Sequence edits to a nanobody against the HTH TFE/IIEalpha-type domain of transcription factor E from Pyrobaculum aerophilum

The target is the HTH TFE/IIEalpha-type domain of transcription factor E from Pyrobaculum aerophilum.

Target sequence: MKDVYLYIVEKSVAWEFDSPEYGRLARKVAEMLYERKEDLTDDRIAILLNISTAETRRILQYLMRLNLVGVKKRTTEDYRIEYTWYVDDEIIK

Starting nanobody, numbered sequentially along the chain: DVQLQESGGGLVQAGGSLRLSCAASGSISSFLFVGWWRQAPGKEREFVARILANGGTFLADSVKGRFTISIDSAENTLALQMNRLKPEDTAVYYCFAFYRGPYWGQGTQVTVSS

Predicted complex (target, then binder):
Amino acid sequence: MKDVYLYIVEKSVAWEFDSPEYGRLARKVAEMLYERKEDLTDDRIAILLNISTAETRRILQYLMRLNLVGVKKRTTEDYRIEYTWYVDDEIIK
Amino acid sequence: DVQLQESGGGLVQAGGSLRLSCAASGSISSFLFVGWWRQAPGKEREFVARILANGGTFLADSVKGRFTISIDSAENTLALQMNRLKPEDTAVYYCFAFYRGPYWGQGTQVTVSS
Repeated sequence: MKDVYLYIVEKSVAWEFDSPEYGRLARKVAEMLYERKEDLTDDRIAILLNISTAETRRILQYLMRLNLVGVKKRTTEDYRIEYTWYVDDEIIK
Repeated sequence: DVQLQESGGGLVQAGGSLRLSCAASGSISSFLFVGWWRQAPGKEREFVARILANGGTFLADSVKGRFTISIDSAENTLALQMNRLKPEDTAVYYCFAFYRGPYWGQGTQVTVSS
């Protein structure tokens, strides 16, 4: 059922940004988050996919509003707020 | 184009129940996903529950255990069963569907009195 979820991500983002390319990027973001089973920051996602942090943030924030990705908030050891993003079995089913 | 119309809102005492329905002009089984969002006065619209085309459901943490989302294929409606309602659930509830783009209903008011 991952394929239905990824299709929804792609089409939703492509529509929102009027860009098939953004749709494909969003699909790659979601697929990577699901395959790695790892909560990642937007900066780390951007590095792994070789795209800008700005593009990554736009995609993630839109997907969050539609509840197509998960986000966790944590306080780091130096008392800063950090957001990590994830796609798990609950989100894709 | 898809038309969405909510019904079932109203005034209810805390602890009570309501069932919202959303009628769609197109076949709900053809949509990529459907769901419910809500907006309380002075707040941003927030996610409540959704169903993906694969049948998977997801509910916001604030409503898990109290709300149930379902599709009635025979009636071609999306439903939200709301139990153990709290004053914090007071909001306008919007039906959402994504088909070849997003579609929103006009909203139905739910008011939970203490």

Everything said here about structure or binding comes from computation; none of it has been measured.

The first trial takes the starting nanobody as the template and makes two CDR2 edits, G56Y + F58W. Per the model, G56Y + F58W probably lowers affinity for the target, and by a wide margin. In the template, G56 forms a backbone-to-backbone hydrogen bond with target K93, while the F58 ring packs against target N67, E90 and I91. With both edits in place the model cannot settle on a reliable placement, so there are no new contacts to compare. A likely reason is bulk, since both replacements are larger than the residues they displace. The template is unchanged.

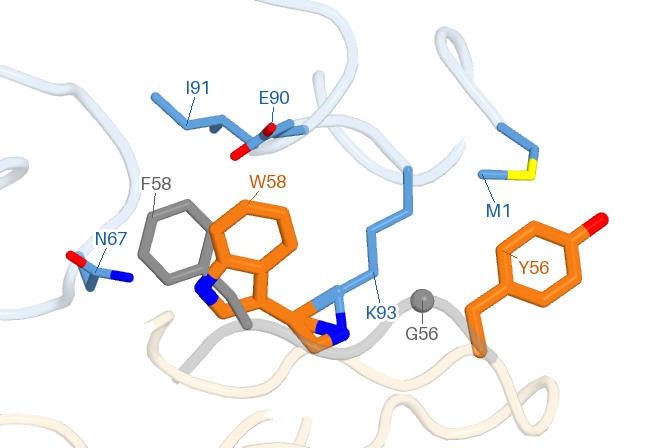
Close-up of G56Y and F58W, with target residues M1, N67, E90, I91 and K93 drawn; the old side chains are gray, the new ones orange and the target's residues blue. These views use one predicted model apiece and draw its polar contacts as dashes; the discussion ignores those that don't recur across predictions.

The second trial combines L32Y in CDR1, N54Q and G56F in CDR2, and P102G in CDR3. Now, when it comes to L32Y + N54Q + G56F + P102G, predicted binding to the target gets much worse. Y32 still packs on target Y7 and I8 but gives up K11. Q54 keeps V4 and adds M1. F56 packs on M1 and K93 in place of the backbone hydrogen bond that G56 made to K93. G102 only grazes target W15, where P102 had packed firmly. That last change may matter, because glycine has no side chain to lay against the tryptophan, but the four edits cannot be told apart. The template stays as it was.

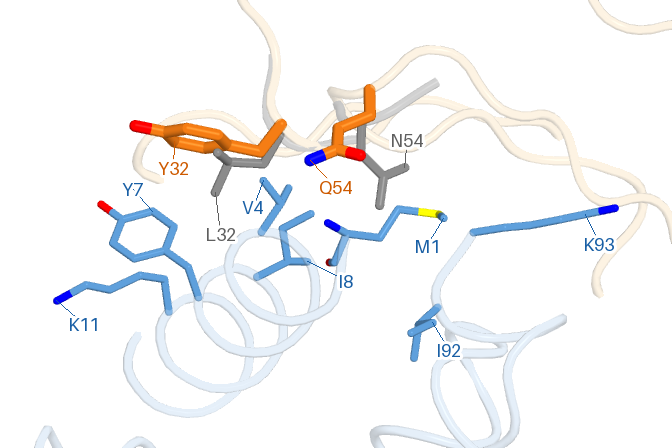
Close-up of L32Y and N54Q, with target residues M1, V4, Y7, I8, K11, I92 and K93 drawn.

The third trial edits CDR1 and CDR3 together, F33Y + F98Y. Summary line: F33Y + F98Y and predicted binding to the target. Direction: downward, steeply. In the template, F33 packs on target I8 and L66, and F98 packs on target K11, S12 and W15. The variant yields no pose that can be trusted. Each edit adds a polar hydroxyl to a ring that sits largely among nonpolar neighbors, which is a plausible cost, though the pair does not show which position pays it. The template is kept.

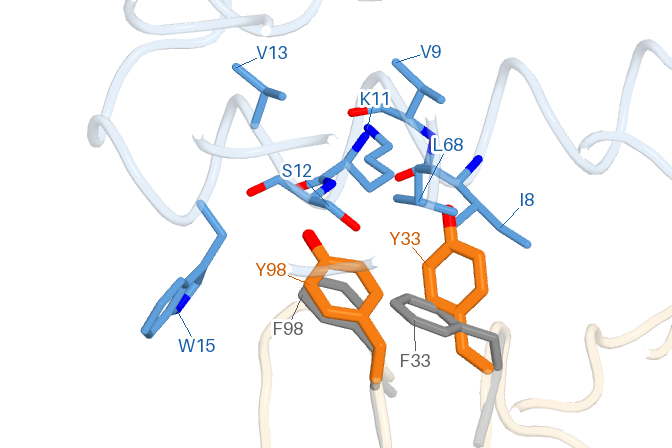
Close-up of F33Y and F98Y, the variant laid onto the earlier design's pose, with target residues I8, V9, K11, S12, V13, W15 and L68 drawn.

The fourth trial pairs G56I in CDR2 with F98I in CDR3. G56I + F98I is expected to weaken binding strongly. The template residues are the glycine that bonds through its backbone to target K93 and the phenylalanine that packs on target K11, S12 and W15. The model again fails to place the variant dependably. Isoleucine is greasy but has no aromatic ring to set against W15, which may be part of the problem; the share due to position 56 is unknown. The template does not change.

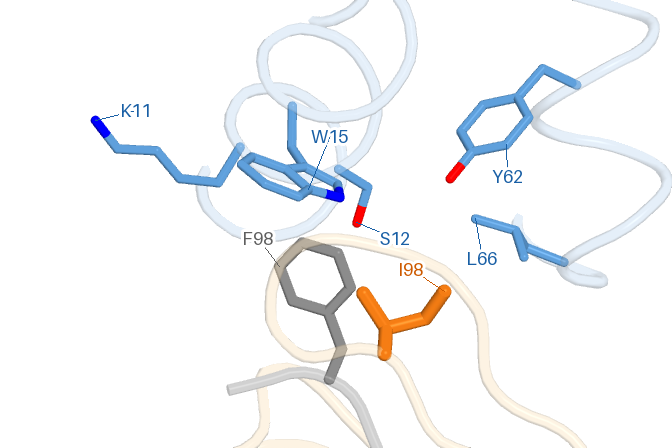
Close-up of F98I, with target residues K11, S12, W15, Y62 and L66 drawn.

The fifth trial introduces two tryptophans, N54W in CDR2 and P102W in CDR3. The N54W + P102W variant's affinity for the target is estimated to be far lower than that of the running best. N54 packs on target V4 and P102 on target W15, and neither contact can be traced in the variant, whose placement is uncertain. Tryptophan is much larger than asparagine or proline, so crowding is a reasonable guess at one site or both. The template is retained.

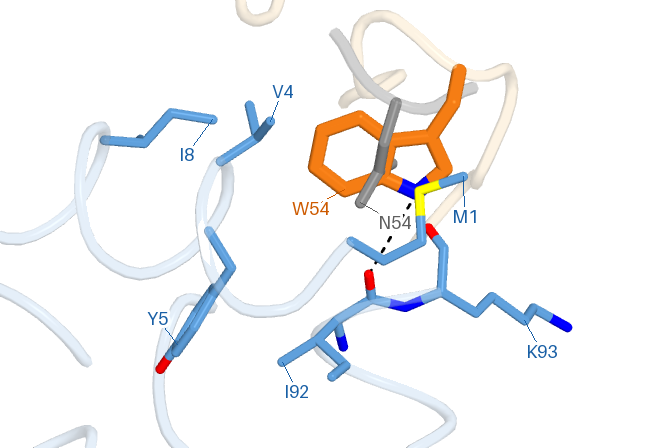
Close-up of N54W, with target residues M1, V4, Y5, I8, I92 and K93 drawn.

The sixth trial puts an aspartate in each of two loops, N54D in CDR2 and R100D in CDR3. Per the model, N54D + R100D probably boosts affinity for the target. D54 keeps the packing on target V4, adds packing on M1, and its side chain hydrogen-bonds to the backbone of M1. That new bond may account for some of the gain. Position 100 touches target W15 only lightly both before and after, so the contacts say little about what R100D contributes. Both edits are carried forward, and this variant becomes the template.

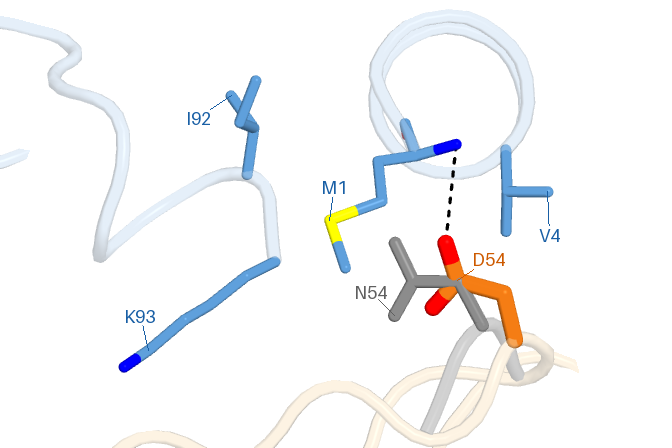
Close-up of N54D, with target residues M1, V4, I92 and K93 drawn.

The seventh trial tests G56L in CDR2 with D100N in CDR3. Now, when it comes to G56L + D100N, predicted binding to the target gets much worse. In the current template, G56 lies only lightly against target K93, and D100 just brushes target W15. No dependable pose emerges for the variant. Leucine brings a sizable side chain to a spot where glycine had none, which may be hard to accommodate, but the loss of the charge at position 100 could also play a part. The template stands.

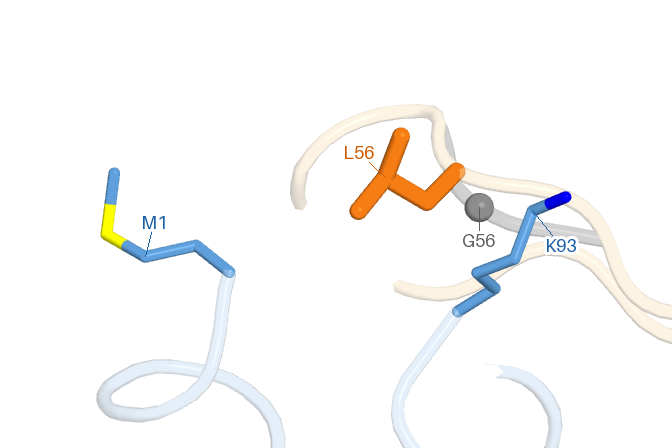
Close-up of G56L, with target residues M1 and K93 drawn.

The eighth trial changes L32W in CDR1 and L52Q, A53L and D54V in CDR2. Summary line: L32W + L52Q + A53L + D54V and predicted binding to the target. Direction: downward, by a large step. The template has L32 packed on target Y7, I8 and K11, L52 packed on Y5, I8 and K93, A53 lightly touching V4 and I8, and D54 bonded to the backbone of M1. None of this can be followed into the variant, which the model does not place with assurance. One probable fault is L52Q, which sets a polar amide among mostly nonpolar target surfaces. The four effects remain entangled, and the template is unaltered.

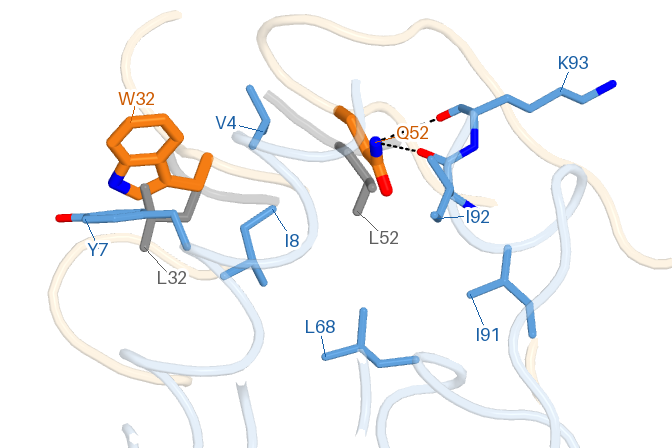
Close-up of L32W and L52Q, with target residues V4, Y7, I8, L68, I91, I92 and K93 drawn.

The ninth trial spans all three loops with L32Y + G56H + F58I + F98W. L32Y + G56H + F58I + F98W is expected to weaken binding severely. Before the edits, L32 packs on target Y7, I8 and K11, G56 sits lightly by K93, F58 packs on N67 and E90, and F98 packs on S12 and W15. The variant's position on the target is too doubtful to read. F98W keeps an aromatic ring but enlarges it, so a poor fit there is possible; nothing separates it from the other three. The template carries on unchanged.

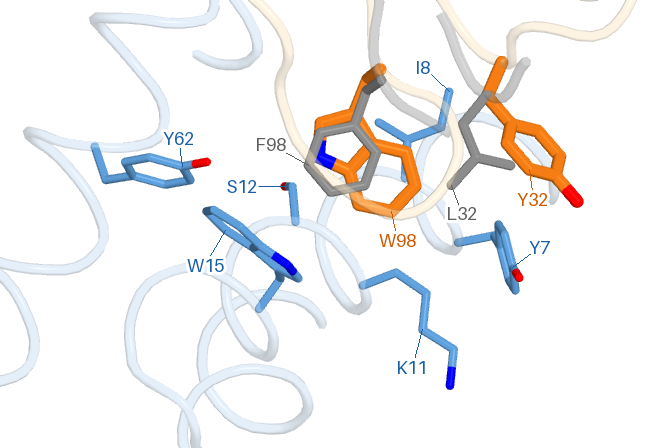
Close-up of L32Y and F98W, with target residues Y7, I8, K11, S12, W15 and Y62 drawn.

The tenth trial joins R50H and T57L in CDR2 to F98S and P102I in CDR3. The R50H + T57L + F98S + P102I variant's affinity for the target is estimated to be far lower than that of the running best. The side chain of R50 hydrogen-bonds to the backbone of target N67 and I91, T57 barely meets K93, F98 packs on S12 and W15, and P102 packs on W15. The model offers no trustworthy arrangement for the replacements. Serine at 98 is small and polar, so the loss of aromatic packing is a likely contributor, though not a proven one. The template is not replaced.

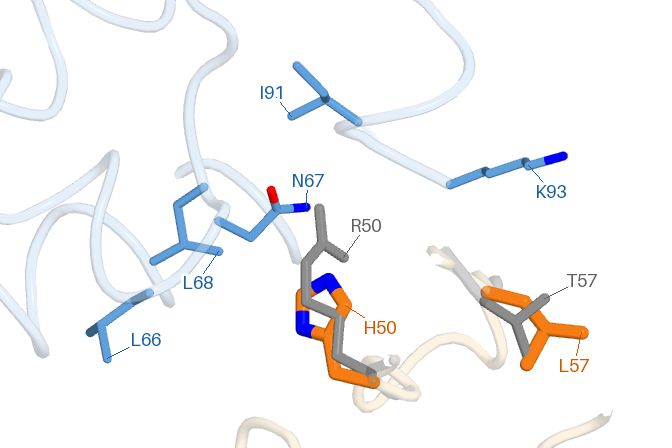
Close-up of R50H and T57L, the variant laid onto the earlier design's pose, with target residues L66, N67, L68, I91 and K93 drawn.

The eleventh trial makes G56L in CDR2 and F98G in CDR3. Per the model, G56L + F98G probably lowers affinity for the target, again by a wide margin. G56 has a light contact with target K93, and F98 packs on target S12 and W15. The variant cannot be positioned with any certainty. F98G removes the entire aromatic side chain, leaving nothing to cover W15 from that position, which may well hurt; G56L could add to the damage. The template remains.

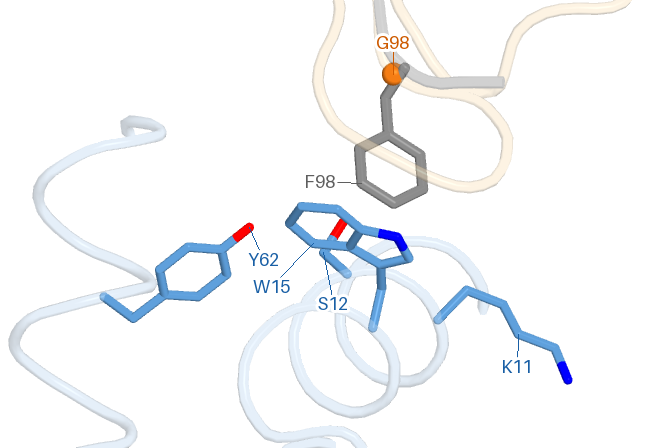
Close-up of F98G, the variant laid onto the earlier design's pose, with target residues K11, S12, W15 and Y62 drawn.

The twelfth trial makes two CDR2 edits, L52F + T57I. Now, when it comes to L52F + T57I, predicted binding to the target gets better. F52 keeps the packing of L52 on target Y5, I8 and K93 and adds L68. I57, like T57, touches K93 only lightly. Other contacts are given up: L32 no longer packs on I8, R50 loses its bond to the backbone of N67, and F98 no longer packs on W15. The wider nonpolar surface of phenylalanine may outweigh those losses, but T57I cannot be ruled out as a contributor. Both edits are carried forward in a new template.

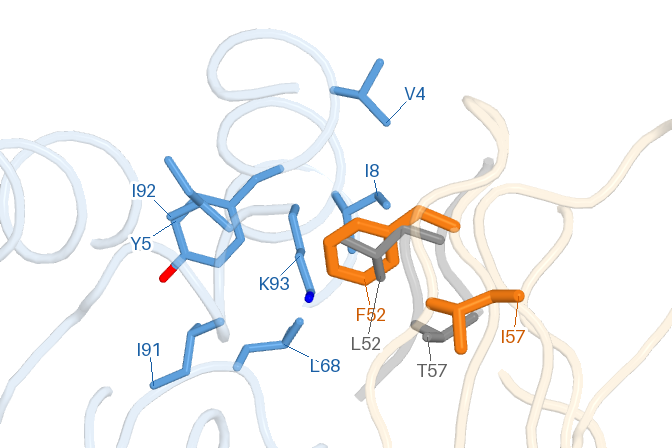
Close-up of L52F and T57I, with target residues V4, Y5, I8, L68, I91, I92 and K93 drawn.

The thirteenth trial combines R50S and A53Y in CDR2 with F98I and P102L in CDR3. Summary line: R50S + A53Y + F98I + P102L and predicted binding to the target. Direction: downward, sharply. In the template, the R50 side chain hydrogen-bonds to the backbone of target I91 and K93, A53 grazes V4, F98 packs on K11 and S12, and P102 packs on W15. The variant has no reliable pose. Serine is much shorter than arginine and probably cannot make the same bonds, but three other edits share the result. The template holds.

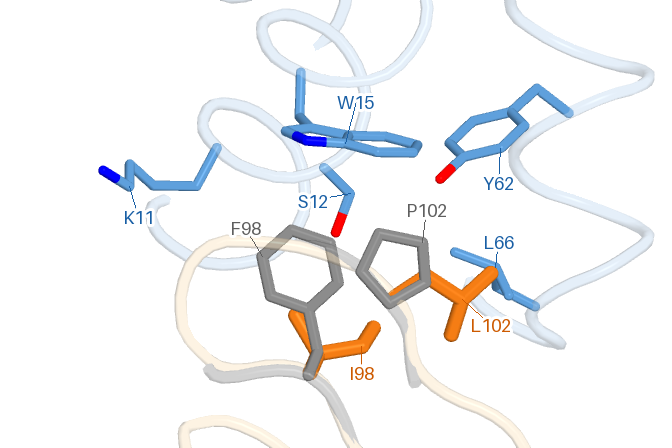
Close-up of F98I and P102L, the variant laid onto the earlier design's pose, with target residues K11, S12, W15, Y62 and L66 drawn.

The fourteenth trial pairs F33L in CDR1 with A53I in CDR2. F33L + A53I is expected to leave binding about as is. F33 packs on target I8 and L66, whereas L33 only skims I8 and L68. I53 touches V4 as lightly as A53 did. Nearby, L32 regains packing on I8 and loses it on K11. These small exchanges may roughly cancel. The pair is not carried forward.

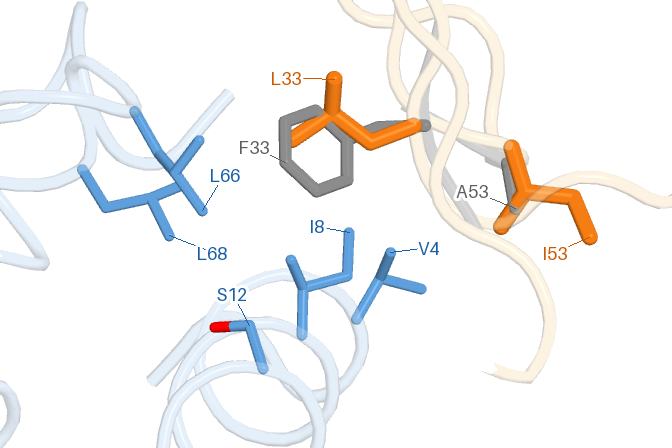
Close-up of F33L and A53I, with target residues V4, I8, S12, L66 and L68 drawn.

The fifteenth trial repeats that pair on the same template and adds two alanines, F58A in CDR2 and P102A in CDR3. The F33L + A53I + F58A + P102A variant's affinity for the target is estimated to be higher than that of the running best. Positions 32, 33 and 53 behave as in the previous trial. A58 only lightly touches target N67 and E90, where F58 had packed, while A102 still packs on W15 and F98 packs on W15 once more. Because F33L + A53I alone changes little, the gain appears to depend on the added alanines, though not on a known one of them. All four edits enter the template.

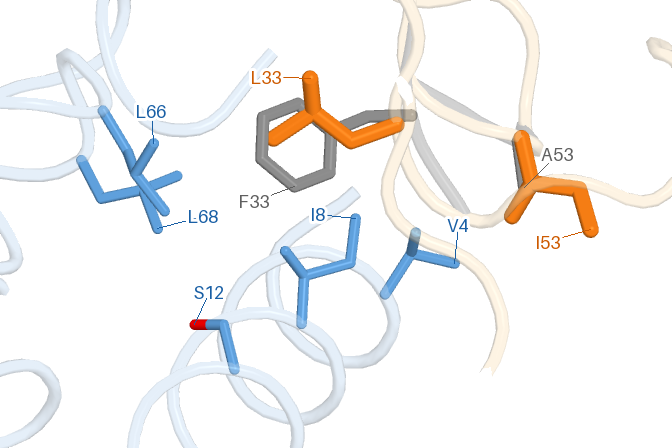
Close-up of F33L and A53I, with target residues V4, I8, S12, L66 and L68 drawn.

The sixteenth trial makes neighboring CDR3 edits, D100N + G101R. Per the model, D100N + G101R probably lowers affinity for the target, and severely. D100 and G101 each touch target W15 only lightly, yet in the variant neither position holds a steady contact and the whole binder shifts on the target. Arginine is far larger than glycine and may not fit there, but such slight starting contacts do not explain so large a drop. The template is kept.

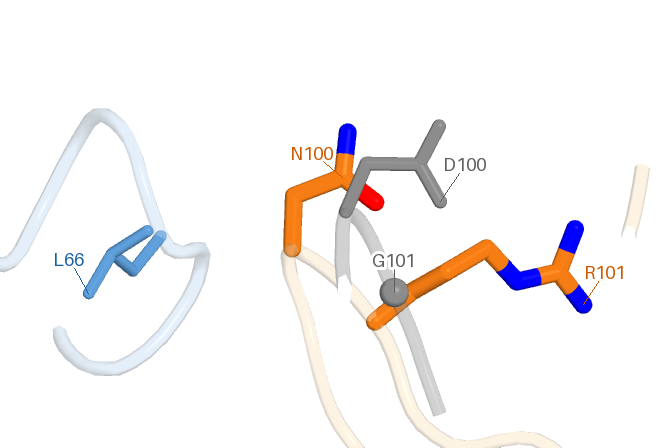
Close-up of D100N and G101R, the old binder laid onto the new pose, with target residue L66 drawn.

The overall best is therefore the template set in the fifteenth trial. It differs from the starting nanobody by F33L, L52F, A53I, N54D, T57I, F58A, R100D and P102A, and is predicted to bind far better than the start.

Sequence of the best design: DVQLQESGGGLVQAGGSLRLSCAASGSISSFLLVGWWRQAPGKEREFVARIFIDGGIALADSVKGRFTISIDSAENTLALQMNRLKPEDTAVYYCFAFYDGAYWGQGTQVTVSS

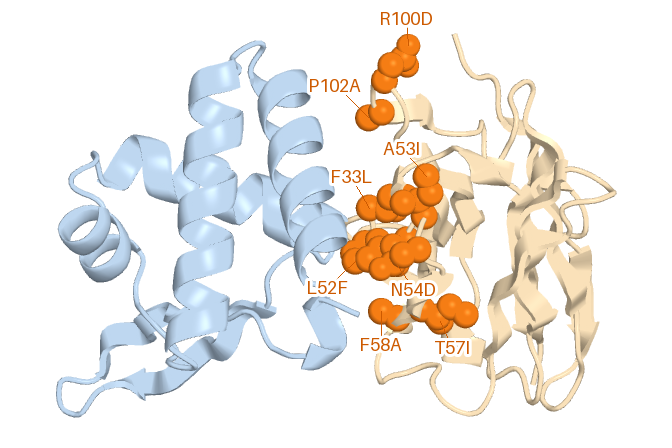
The whole final complex, with the target pale blue, the binder pale orange and the side chains that differ from the start shown as orange spheres.

Taken together, the predictions favor a binder that covers the target's nonpolar helix surface and also holds the backbone near its C-terminal end. L32 and F52 supply nonpolar packing around target Y5, Y7 and I8, and F98 with A102 covers W15. In the framework, W37 packs on L66 and bonds to the backbone of R65, F47 packs on N67, and K64 forms a salt bridge with E90; F96 of CDR3 also packs on L66. R50 is best kept as a long side chain able to bond to the backbone of I91 and K93, since histidine and serine appear only in losing sets. Position 98 seems to want phenylalanine itself: tyrosine, tryptophan, isoleucine, serine and glycine all coincide with large predicted losses, though always beside other edits. The same caution applies to G56, where every larger residue tried falls in a losing set. At 52 a large nonpolar side chain is favored and glutamine is best avoided. At 54 aspartate looks suitable, while tryptophan, glutamine and valine do not. Alanine is accepted at 58 and 102, where bulkier replacements accompany losses, as does glycine at 102. Leucine is tolerated at 33 and isoleucine at 53. Aspartate at 100 and glycine at 101 are the safer choices, for reasons the contacts leave open.